User: Here are the two sequences to work from.
Target, a bacterial cold shock domain-containing protein: MAELKDGKIKWFDEKKGYGFIIDENDDLIFLHFSAVPTGEIKNLKSGTPVKFNSELDGEVLRAKDVTFN
Starting binder, an antibody Fv with heavy chain (H:) and light chain (L:): VH: QVQLVQSGAEVKKPGSSVKVSCKASGGTSDYYIIGWVRQAPGQGLEWVGSVINSDGTANYARKFQGRVTITADKSSNIAYMELTSLRFEDTAVYYCARYFHYYDEEDGTTYVFGMLVWGQGTTVTVSS VL: QSALTQPPSASGSPGQSVTISCTGTYNDDDDIDSISWYQQHAGKVPKLMIFEAKVRFSGVPDRFSGSKSGNTASLTVSGLQAEDEADYYCSSYDDSTKKWVFGGGTKLTVL

Folding the sequences together gives this model.
């Protein structure tokens, strides 16, 4: 398994079902609720540390396999 | 990494048409949206319309419906904006911009956040 | 489909804070859901600064912040610097119609 990246929840909107992670390089990573286990969605508060994989989708990095401490 | 390069400046007479091109390069997505925004001298930004490159779906600002056609050639990654029945008021710099967006392939939802990558602009001058 | 109203100008001295408003005035039920803010220096292309009313795009300095209350979005520039002198535009995206509208722009002068 490739090493996960470190980041923090920048912002997440539970009603809209998306938000962003900010990584250590100040890059924004799009976060859709489907990348988060259903039981963990309430843990998506601003500033929460996360580990994640990402992939480039055009101009936007998107999060995959988000985990919490 | 994504770049947009637009066609060169145009000088047109009232009543004629102009077609501006916008070539996208450096992206990896099969799905993206090109918007068109104009700016008359000393004026603000005005959205003209957009096109989805993959299927050619276009949307237009009400002000331009009937005079504008926005298209995309997905094989070449070139979008076009054609404006007809030109008036002196159409004198402006015309920008193309690639949306900051996310396309969810599973359910077809597109999340749109802004206009991130801008072309250099194409000056269109309408004069007699 | 709402119009967005911005003040035509704003000014401040270096180090001060300036707030630029963006108010939807077309009807009371139009909400400013997806407000983005753009900076445009003279002769340059617009640059995306803020999206979703309050989220800074990568590389945008912390002194730029966005907020929203009701039908009004605001851009605040704190610690004003000479290079902040530019035109600032808000824009709203209506996902149901797939259309944008821009505010009229605010010329920010650093005194």
């Amino acid at each position: 398994m490739a090493e996960l990246k470190d980041g923090k929840i920048k912002w997440f909107d539970e009603k809209k079902g998306y938000g962003f992670i900010i990584d250590e390089n100040d890059d924004l990573i799009f976060l859709h609720f489907s990348a988060v286990p259903t039981g963990e969605i309430k843990n998506l508060k601003s500033g929460t540390p996360v580990k994640f994989n990402s992939e480039l989708d055009g101009e936007v990095l998107r999060a995959k396999d988000v985990t919490f401490n | 990494q994504v770049q947009l390069v637009q066609s060169g400046a145009e000088v047109k007479k009232p009543g004629s048409s102009v077609k501006v091109s916008c070539k996208a390069s450096g992206g990896t997505s099969d799905y993206y949206i090109i918007g068109w925004v104009r700016q008359a001298p000393g004026q603000g930004l005005e959205w003209v319309g957009s096109v989805i490159n993959s299927d050619g779906t276009a949307n237009y600002a009400r002000k331009f419906q009937g005079r504008v056609t926005i298209t995309a050639d997905k094989s070449s990654n070139i979008a076009y904006m054609e404006l007809t029945s030109l008036r002196f008021e159409d004198t402006a710099v015309y920008y193309c911009a690639r949306y900051f967006h996310y396309y969810d392939e599973e359910d077809g939802t597109t999340y749109v956040f802004g206009m991130l990558v801008w072309g250099q602009g194409t000056t269109v001058t309408v004069s007699s | 489909q709402s119009a967005l109203t911005q003040p035509p100008s704003a000014s401040g001295s270096p180090g001060q804070s300036v707030t630029i408003s963006c108010t939807g005035t077309y009807n009371d039920d139009d909400d400013i859901d997806s407000i983005s803010w753009y900076q445009q220096h003279a002769g340059k292309v617009p640059k995306l600064m803020i999206f979703e009313a309050k989220v800074r795009f990568s590389g945008v300095p912390d002194r730029f912040s966005g907020s929203k209350s009701g039908n009004t979005a605001s851009l605040t520039v704190s610690g004003l610097q000479a290079e902040d002198e530019a035109d600032y535009y808000c824009s709203s995206y209506d996902d149901s119609t797939k259309k944008w509208v821009f505010g009229g722009g605010t010329k920010l002068t650093v005194l």
Which surface does the binder cover?

Reply: Mostly strands: target Lys10, Trp11, Tyr18, Phe20, Leu28, Phe30 and His32, then Val60 and Arg62, with Lys16 and Glu59 in loops. It is an aromatic patch edged with charge. Heavy-chain CDR3 covers much of it, and L:Phe51, L:Glu52 and L:Val55 cover the Trp11 and Leu28 side. Numbering runs sequentially along each chain. The structures and binding effects here are all computed predictions, not measurements.

User: Take H:Thr28His with H:Tyr103Arg. H:Thr28, in CDR1, lies lightly against target Leu56 and Gly58; H:Tyr103, in CDR3, lightly meets Asp57 and Arg62. What happens?

Reply: The pair is predicted to weaken binding, so the starting design remains the working design. The mutant's placement is too uncertain to read new contacts from. Arg103 could attract Asp57 or repel Arg62, so the cause stays open.

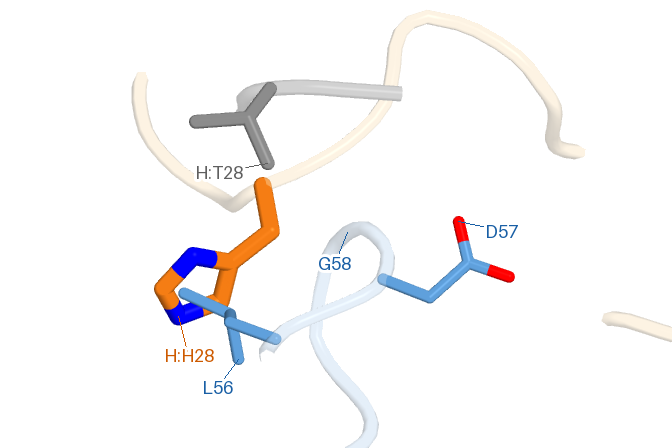
H:Thr28His near target Leu56, Asp57 and Gly58, with the old side chain gray, the new one orange and the target blue. Dashes in these pictures mark polar contacts in a single prediction; only those that persist from model to model count as bonds in the text.

User: Next, H:Asp104Gln, in heavy CDR3. The aspartate only grazes target His32.

Reply: A predicted gain, and this mutant becomes the working design. Gln104 rests against His32 and hydrogen-bonds to Arg62, probably because its longer side chain reaches further. Nearby, H:Tyr102 gives up its own hydrogen bond to Arg62 but now meets Phe20, Val60 and the backbone of Leu61.

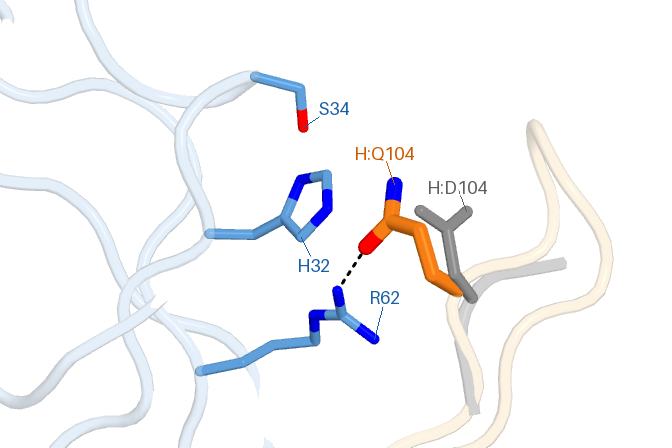
H:Asp104Gln beside target His32, Ser34 and Arg62.

User: Now three replacements together: H:Gln104Tyr, H:Val117Arg and L:Ser58His. Gln104 holds His32 and Arg62, H:Val117 sits against target Glu59, and L:Ser58, in light CDR2, lies near Asp26, Asp27 and Leu28.

Reply: This mutant is inferior by the predicted score, and the working design stands. Each newcomer finds a partner: Tyr104 touches His32 and Ser34, Arg117 forms a salt bridge with Glu59, and His58 hydrogen-bonds to Asp27. But the whole pose shifts, separating H:Phe100 from Phe20 and H:Tyr102 from Val60. Those losses may outweigh the local gains; which replacement causes the shift is unresolved.

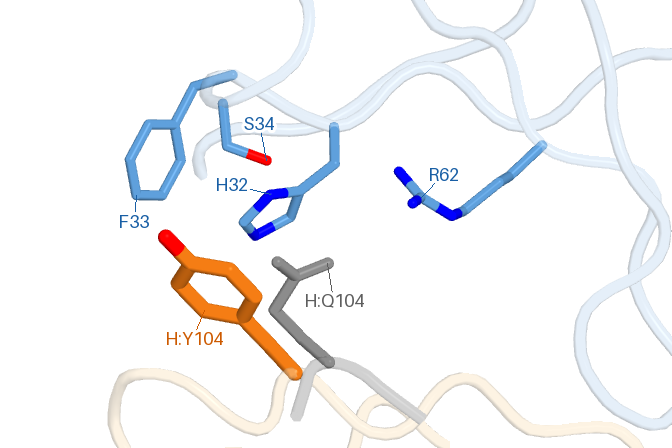
H:Gln104Tyr beside target His32, Phe33, Ser34 and Arg62.

User: What about H:Tyr102Trp with H:Leu116Lys? Tyr102 touches target Phe20, Phe30, Val60 and Arg62 and hydrogen-bonds to the backbone of Leu61. Leu116 lies lightly by Glu59 and Val60.

Reply: Binding is predicted to weaken, and the mutant is set aside. Neither new side chain keeps a stable contact, and H:Gln104 loses both His32 and Arg62. H:His101 and H:Tyr103 move onto Phe30, apparently without making up the difference. Tryptophan may be too bulky for the tyrosine's place, though Lys116 could share the blame.

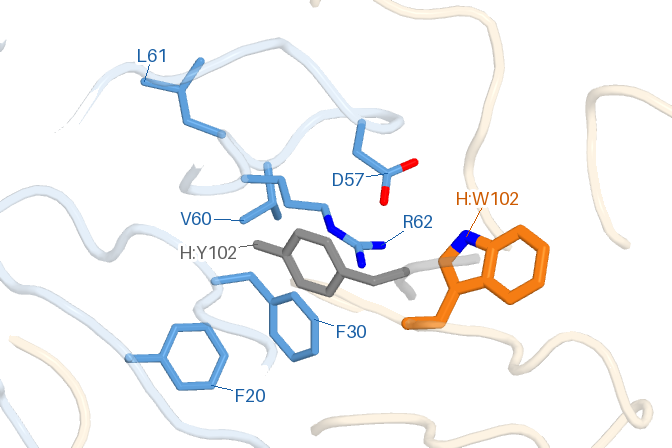
H:Tyr102Trp among target Phe20, Phe30, Asp57, Val60, Leu61 and Arg62.

User: And H:Tyr102Phe, H:Tyr103Asp and H:Leu116Ile? Tyr102 and Leu116 have the contacts just described, and the backbone of Tyr103 hydrogen-bonds to target Arg62.

Reply: This is predicted to be strongly deleterious, so nothing carries forward. No reliable placement emerges, leaving no new contacts to interpret. Phe102 keeps the ring but lacks the hydroxyl, which may matter here; with three changes at once, that is only a possibility.

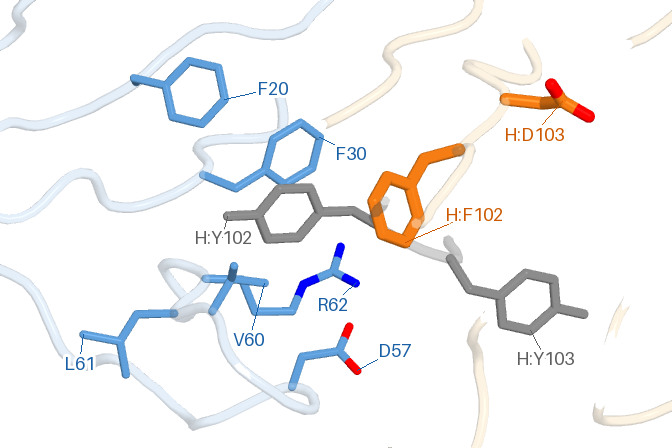
H:Tyr102Phe and H:Tyr103Asp near target Phe20, Phe30, Asp57, Val60, Leu61 and Arg62.

User: On the light chain, consider L:Lys54Phe with L:Arg56Gln, both in CDR2. Lys54 has no lasting contact, while Arg56 brushes target Leu28 in a region that also contains Lys10.

Reply: The pair is predicted to strengthen binding, and both replacements enter the working design. Phe54 comes lightly against Trp11, and Gln56 hydrogen-bonds to Lys10. Removing two positive charges near a lysine is a plausible reason, though the two effects are not separated. H:Tyr102 also rearranges, now hydrogen-bonding to Asp57 and Arg62 instead of the Leu61 backbone.

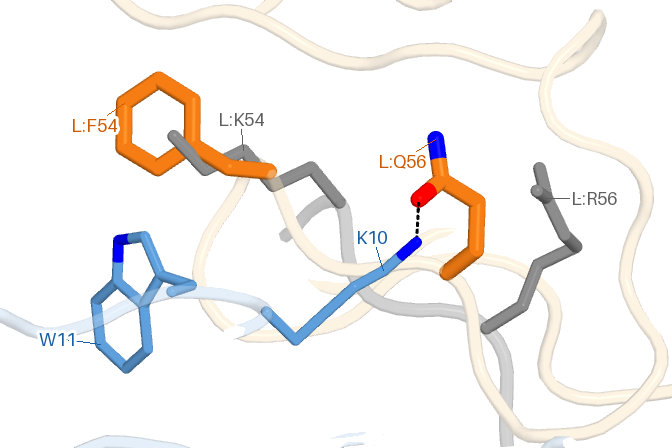
L:Lys54Phe and L:Arg56Gln beside target Lys10 and Trp11.

User: Try H:His101Gln, H:Gln104Phe and L:Asp29Val. His101 skims target Val60, Gln104 packs against and hydrogen-bonds to His32, and Asp29, in light CDR1, touches nothing consistently.

Reply: There is a predicted gain, and all three join the working design. Phe104 lies against both His32 and Arg62. Gln101 still only skims Val60, and Val29 remains without a partner. The aromatic ring probably suits this spot, but the credit is shared. Tyr104 fared worse earlier, in different company and with a shifted pose.

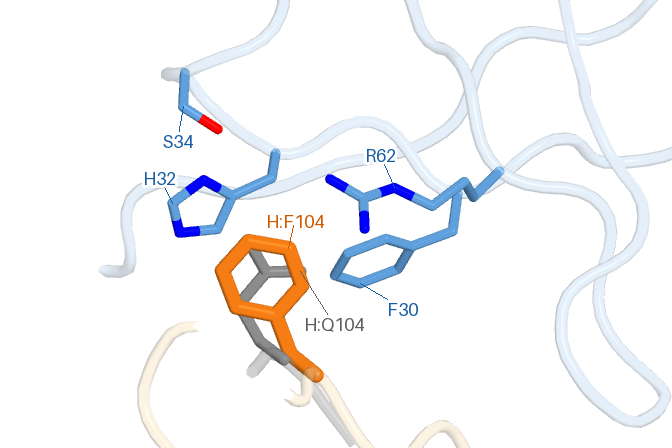
H:Gln104Phe beside target Phe30, His32, Ser34 and Arg62.

User: Then a single replacement in heavy CDR3, H:Asp107Phe. The aspartate lightly meets target His32.

Reply: It is far inferior by the predicted score, so Asp107 stays. Phe107 does find target Phe33, and H:Phe104 gains Phe30. In exchange, backbone hydrogen bonds from H:Thr28 to Glu59 and from L:Asp33 to Lys16 disappear. Those losses may contribute, but the contacts do not fully explain so large a drop.

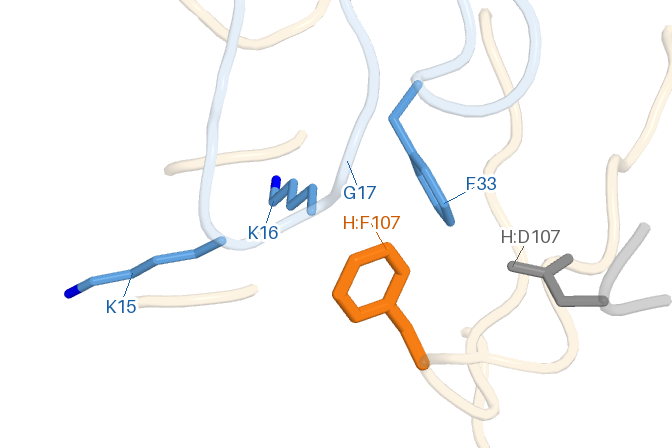
H:Asp107Phe near target Lys15, Lys16, Gly17 and Phe33.

User: How about H:Phe104Asn, H:Tyr111Met and L:Val55Met? Phe104 covers target His32 and Arg62, Tyr111 covers Tyr18 and Phe30, and Val55 sits on Lys10 and Trp11.

Reply: A large predicted loss; the working design is unchanged. The model cannot place this mutant dependably, so its contacts say little. Losing two aromatic rings from an aromatic surface is a likely contributor, but the three changes cannot be told apart.

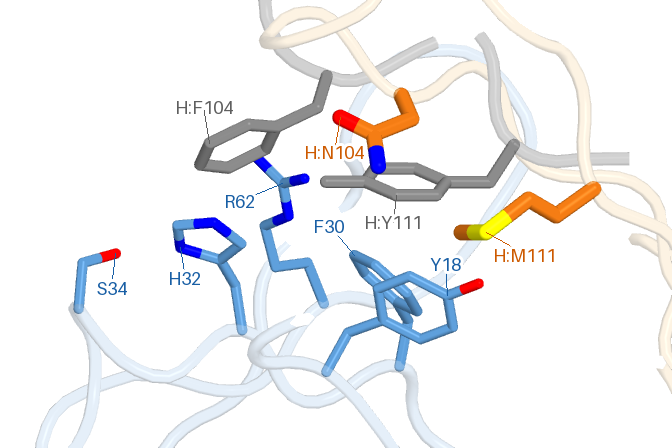
H:Phe104Asn and H:Tyr111Met near target Tyr18, Phe30, His32, Ser34 and Arg62.

User: Consider H:Phe100Trp alone, in heavy CDR3. Phe100 packs against target Phe20.

Reply: This is predicted to be neutral, and the working design keeps Phe100. Trp100 retains Phe20 and adds Leu28, as a larger ring might. Elsewhere H:Phe104 gains Phe30 while H:Tyr102 loses Arg62, so the gains and losses may roughly cancel.

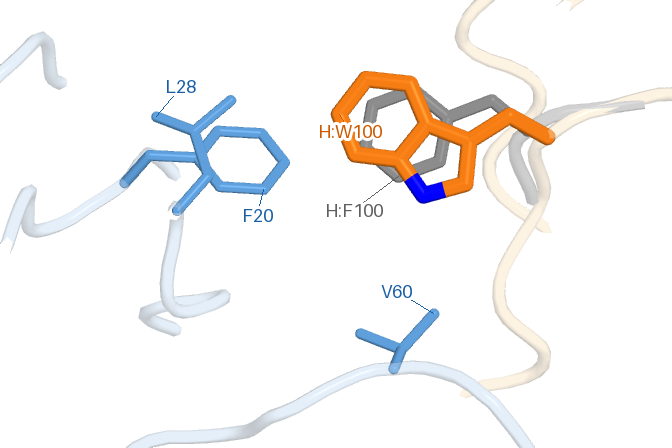
H:Phe100Trp beside target Phe20, Leu28 and Val60.

User: Now H:Gly27His with L:Phe51Arg. Gly27 lightly touches target Glu59; Phe51, a framework residue, sits against Phe20 and Leu28.

Reply: Together they are predicted to weaken binding severely, and neither is kept. Both new side chains lack stable contacts, and the pose moves. H:Phe113 leaves Tyr18 and Phe20, while H:Ser29 and H:Phe100 turn toward Glu59. A charged arginine probably suits the greasy Phe20 and Leu28 surface poorly, though His27 is not cleared.

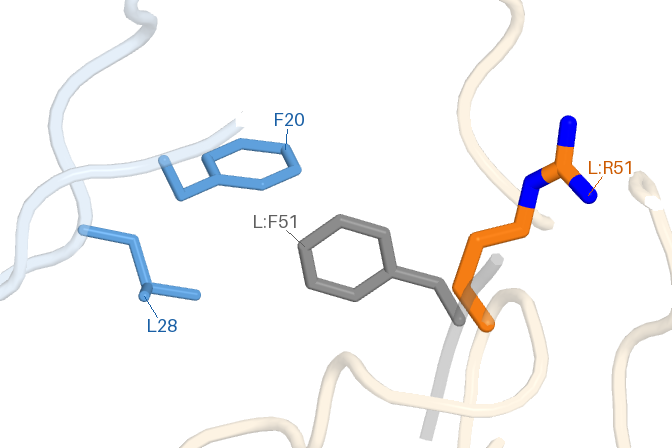
L:Phe51Arg beside target Phe20 and Leu28.

User: What if H:Phe100Trp is paired with H:Tyr99Ile? Tyr99 has no lasting target contact, and Phe100 still rests on target Phe20.

Reply: The pair is superior by the predicted score and becomes the working design. Ile99 lies lightly by Glu59; Trp100 keeps Phe20 and its side chain hydrogen-bonds to the backbone of Glu59. Since Trp100 alone was neutral, the gain depends on Ile99, either by itself or in combination with Trp100. The contacts do not settle which.

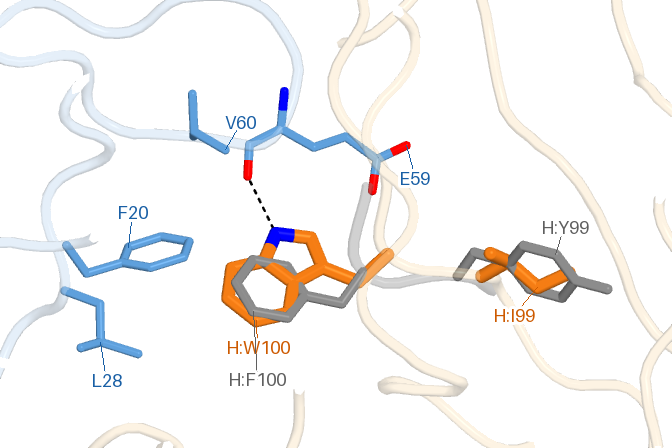
H:Tyr99Ile and H:Phe100Trp near target Phe20, Leu28, Glu59 and Val60.

User: From there, H:Gln101Asp with L:Gln56Arg. Gln101 now hydrogen-bonds to target Glu59, and Gln56 bonds to and packs against Lys10.

Reply: A predicted loss, so both glutamines remain. Asp101 only skims Val60, and Arg56 faces Lys10 with the same charge. H:Trp100 also loses Phe20 and the Glu59 backbone, despite new hydrogen bonds from H:Thr28 and H:Ser29 to Glu59. Like charges at both sites offer a simple explanation, without showing which matters more.

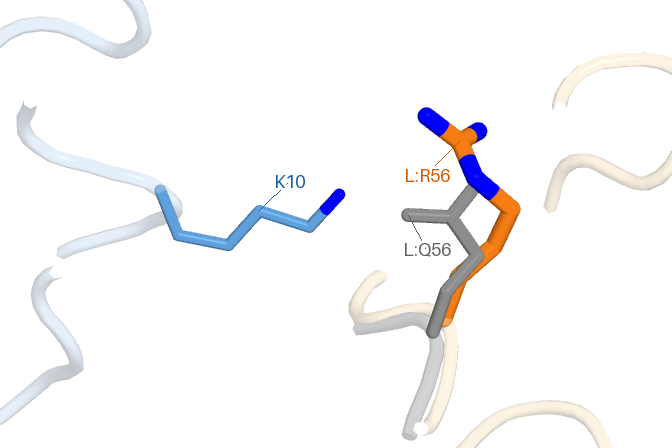
L:Gln56Arg beside target Lys10.

User: Next, H:Glu106Leu, H:Tyr111Trp and L:Phe57Leu. Glu106 forms a salt bridge with target Arg62, Tyr111 covers Tyr18 and Phe30, and Phe57 lightly meets Leu28.

Reply: Binding is predicted to weaken, and the working design holds. Trp111 and Leu57 largely preserve the old contacts, but Leu106 makes no lasting one. The missing salt bridge is the clearest local loss and a reasonable suspect, though the changes came together.

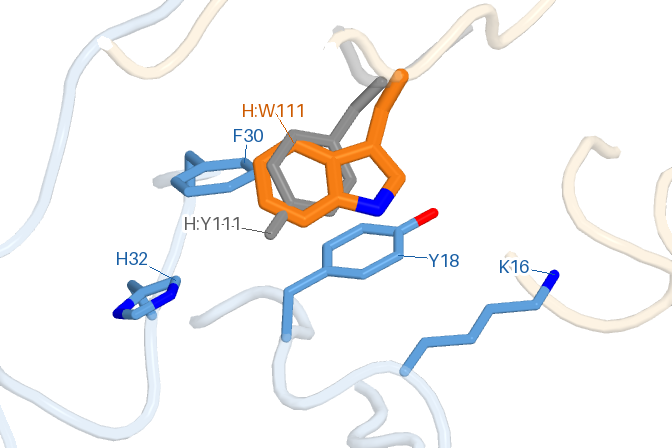
H:Tyr111Trp beside target Lys16, Tyr18, Phe30 and His32.

User: And H:Asp107Lys, L:Phe54Leu and L:Gln56Asn? Asp107 skims target His32, Phe54 packs against Trp11, and Gln56 holds Lys10.

Reply: The prediction is strongly deleterious, so all three are dropped. Lys107 still skims His32, Leu54 meets Trp11 only lightly, and Asn56 loses its hydrogen bond to Lys10. The salt bridge from L:Asp33 to Lys16 goes too. Smaller side chains at 54 and 56 may hold less well, but Lys107 also reverses a charge.

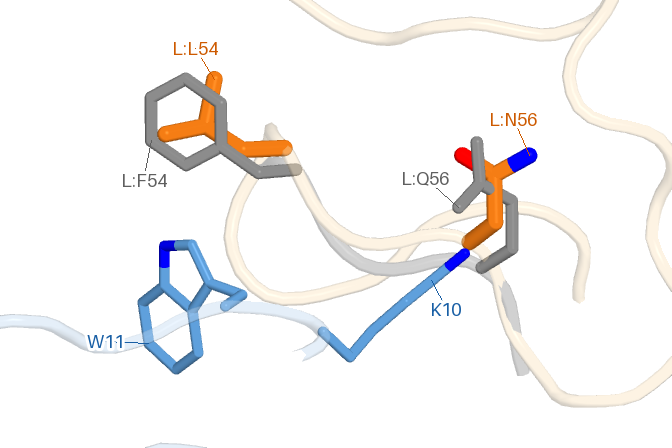
L:Phe54Leu and L:Gln56Asn beside target Lys10 and Trp11.

User: What about H:Glu106Gln with L:Val55Met? Glu106 pairs with target Arg62; Val55 packs against Lys10 and Trp11.

Reply: It is far inferior by the predicted score, and the working design stays put. Met55 keeps both neighbors and adds Leu28, yet uncharged Gln106 loses the salt bridge. H:Tyr102 also gives up its hydrogen bond to Asp57. Loss of charge at 106 is the likelier cause, but Met55 cannot be ruled out.

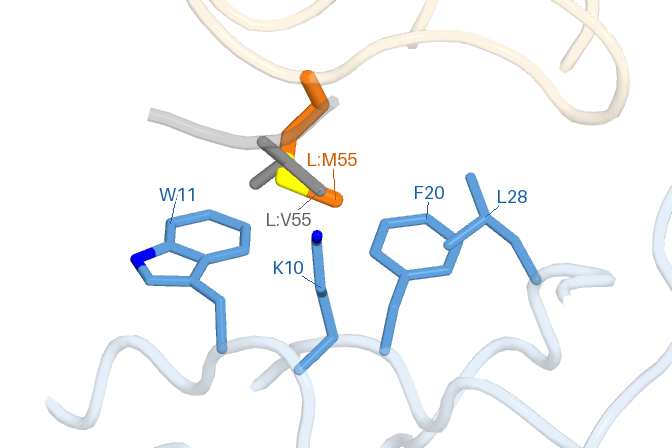
L:Val55Met beside target Lys10, Trp11, Phe20 and Leu28.

User: Which design comes out best, and what does this target want from a binder?

Reply: The best is the mutant that added H:Tyr99Ile and H:Phe100Trp, with a large predicted gain over the start.
Final binder: VH: QVQLVQSGAEVKKPGSSVKVSCKASGGTSDYYIIGWVRQAPGQGLEWVGSVINSDGTANYARKFQGRVTITADKSSNIAYMELTSLRFEDTAVYYCARIWQYYFEEDGTTYVFGMLVWGQGTTVTVSS VL: QSALTQPPSASGSPGQSVTISCTGTYNDVDDIDSISWYQQHAGKVPKLMIFEAFVQFSGVPDRFSGSKSGNTASLTVSGLQAEDEADYYCSSYDDSTKKWVFGGGTKLTVL

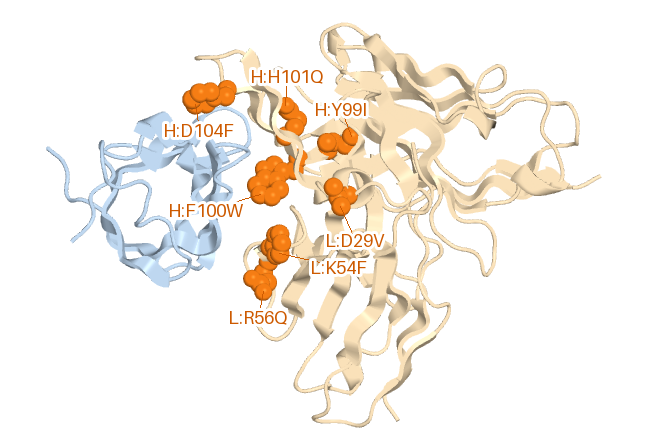
The whole final complex, with the target pale blue, the binder pale orange and side chains that differ from the start as orange spheres.

Reply: The predictions favor an aromatic center with matched charges around it. On the heavy chain, Trp100, Phe104, Tyr111 and Phe113 cover target Phe20, Tyr18, Phe30 and His32. Tyr102 adds a hydrogen bond to Asp57; both mutants that replaced it fared worse, always alongside other changes. Glu106 should stay acidic to pair with Arg62, since both mutants lacking that charge lost ground, again in company. Arg98 pairs with Glu59, where a neutral Gln101 looks safer than an aspartate.

On the light chain, the predictions favor aromatic Phe51 against Phe20 and Leu28, Phe54 against Trp11, and neutral Gln56 at Lys10. Glu52 and Asp33 supply the negative charge that Lys16 calls for. What to avoid is positive charge beside Lys10, a charged side chain over the greasy patch, and phenylalanine at H:107, the one strongly harmful replacement tested alone. Most other lessons come from combined changes, so they are leanings rather than rules.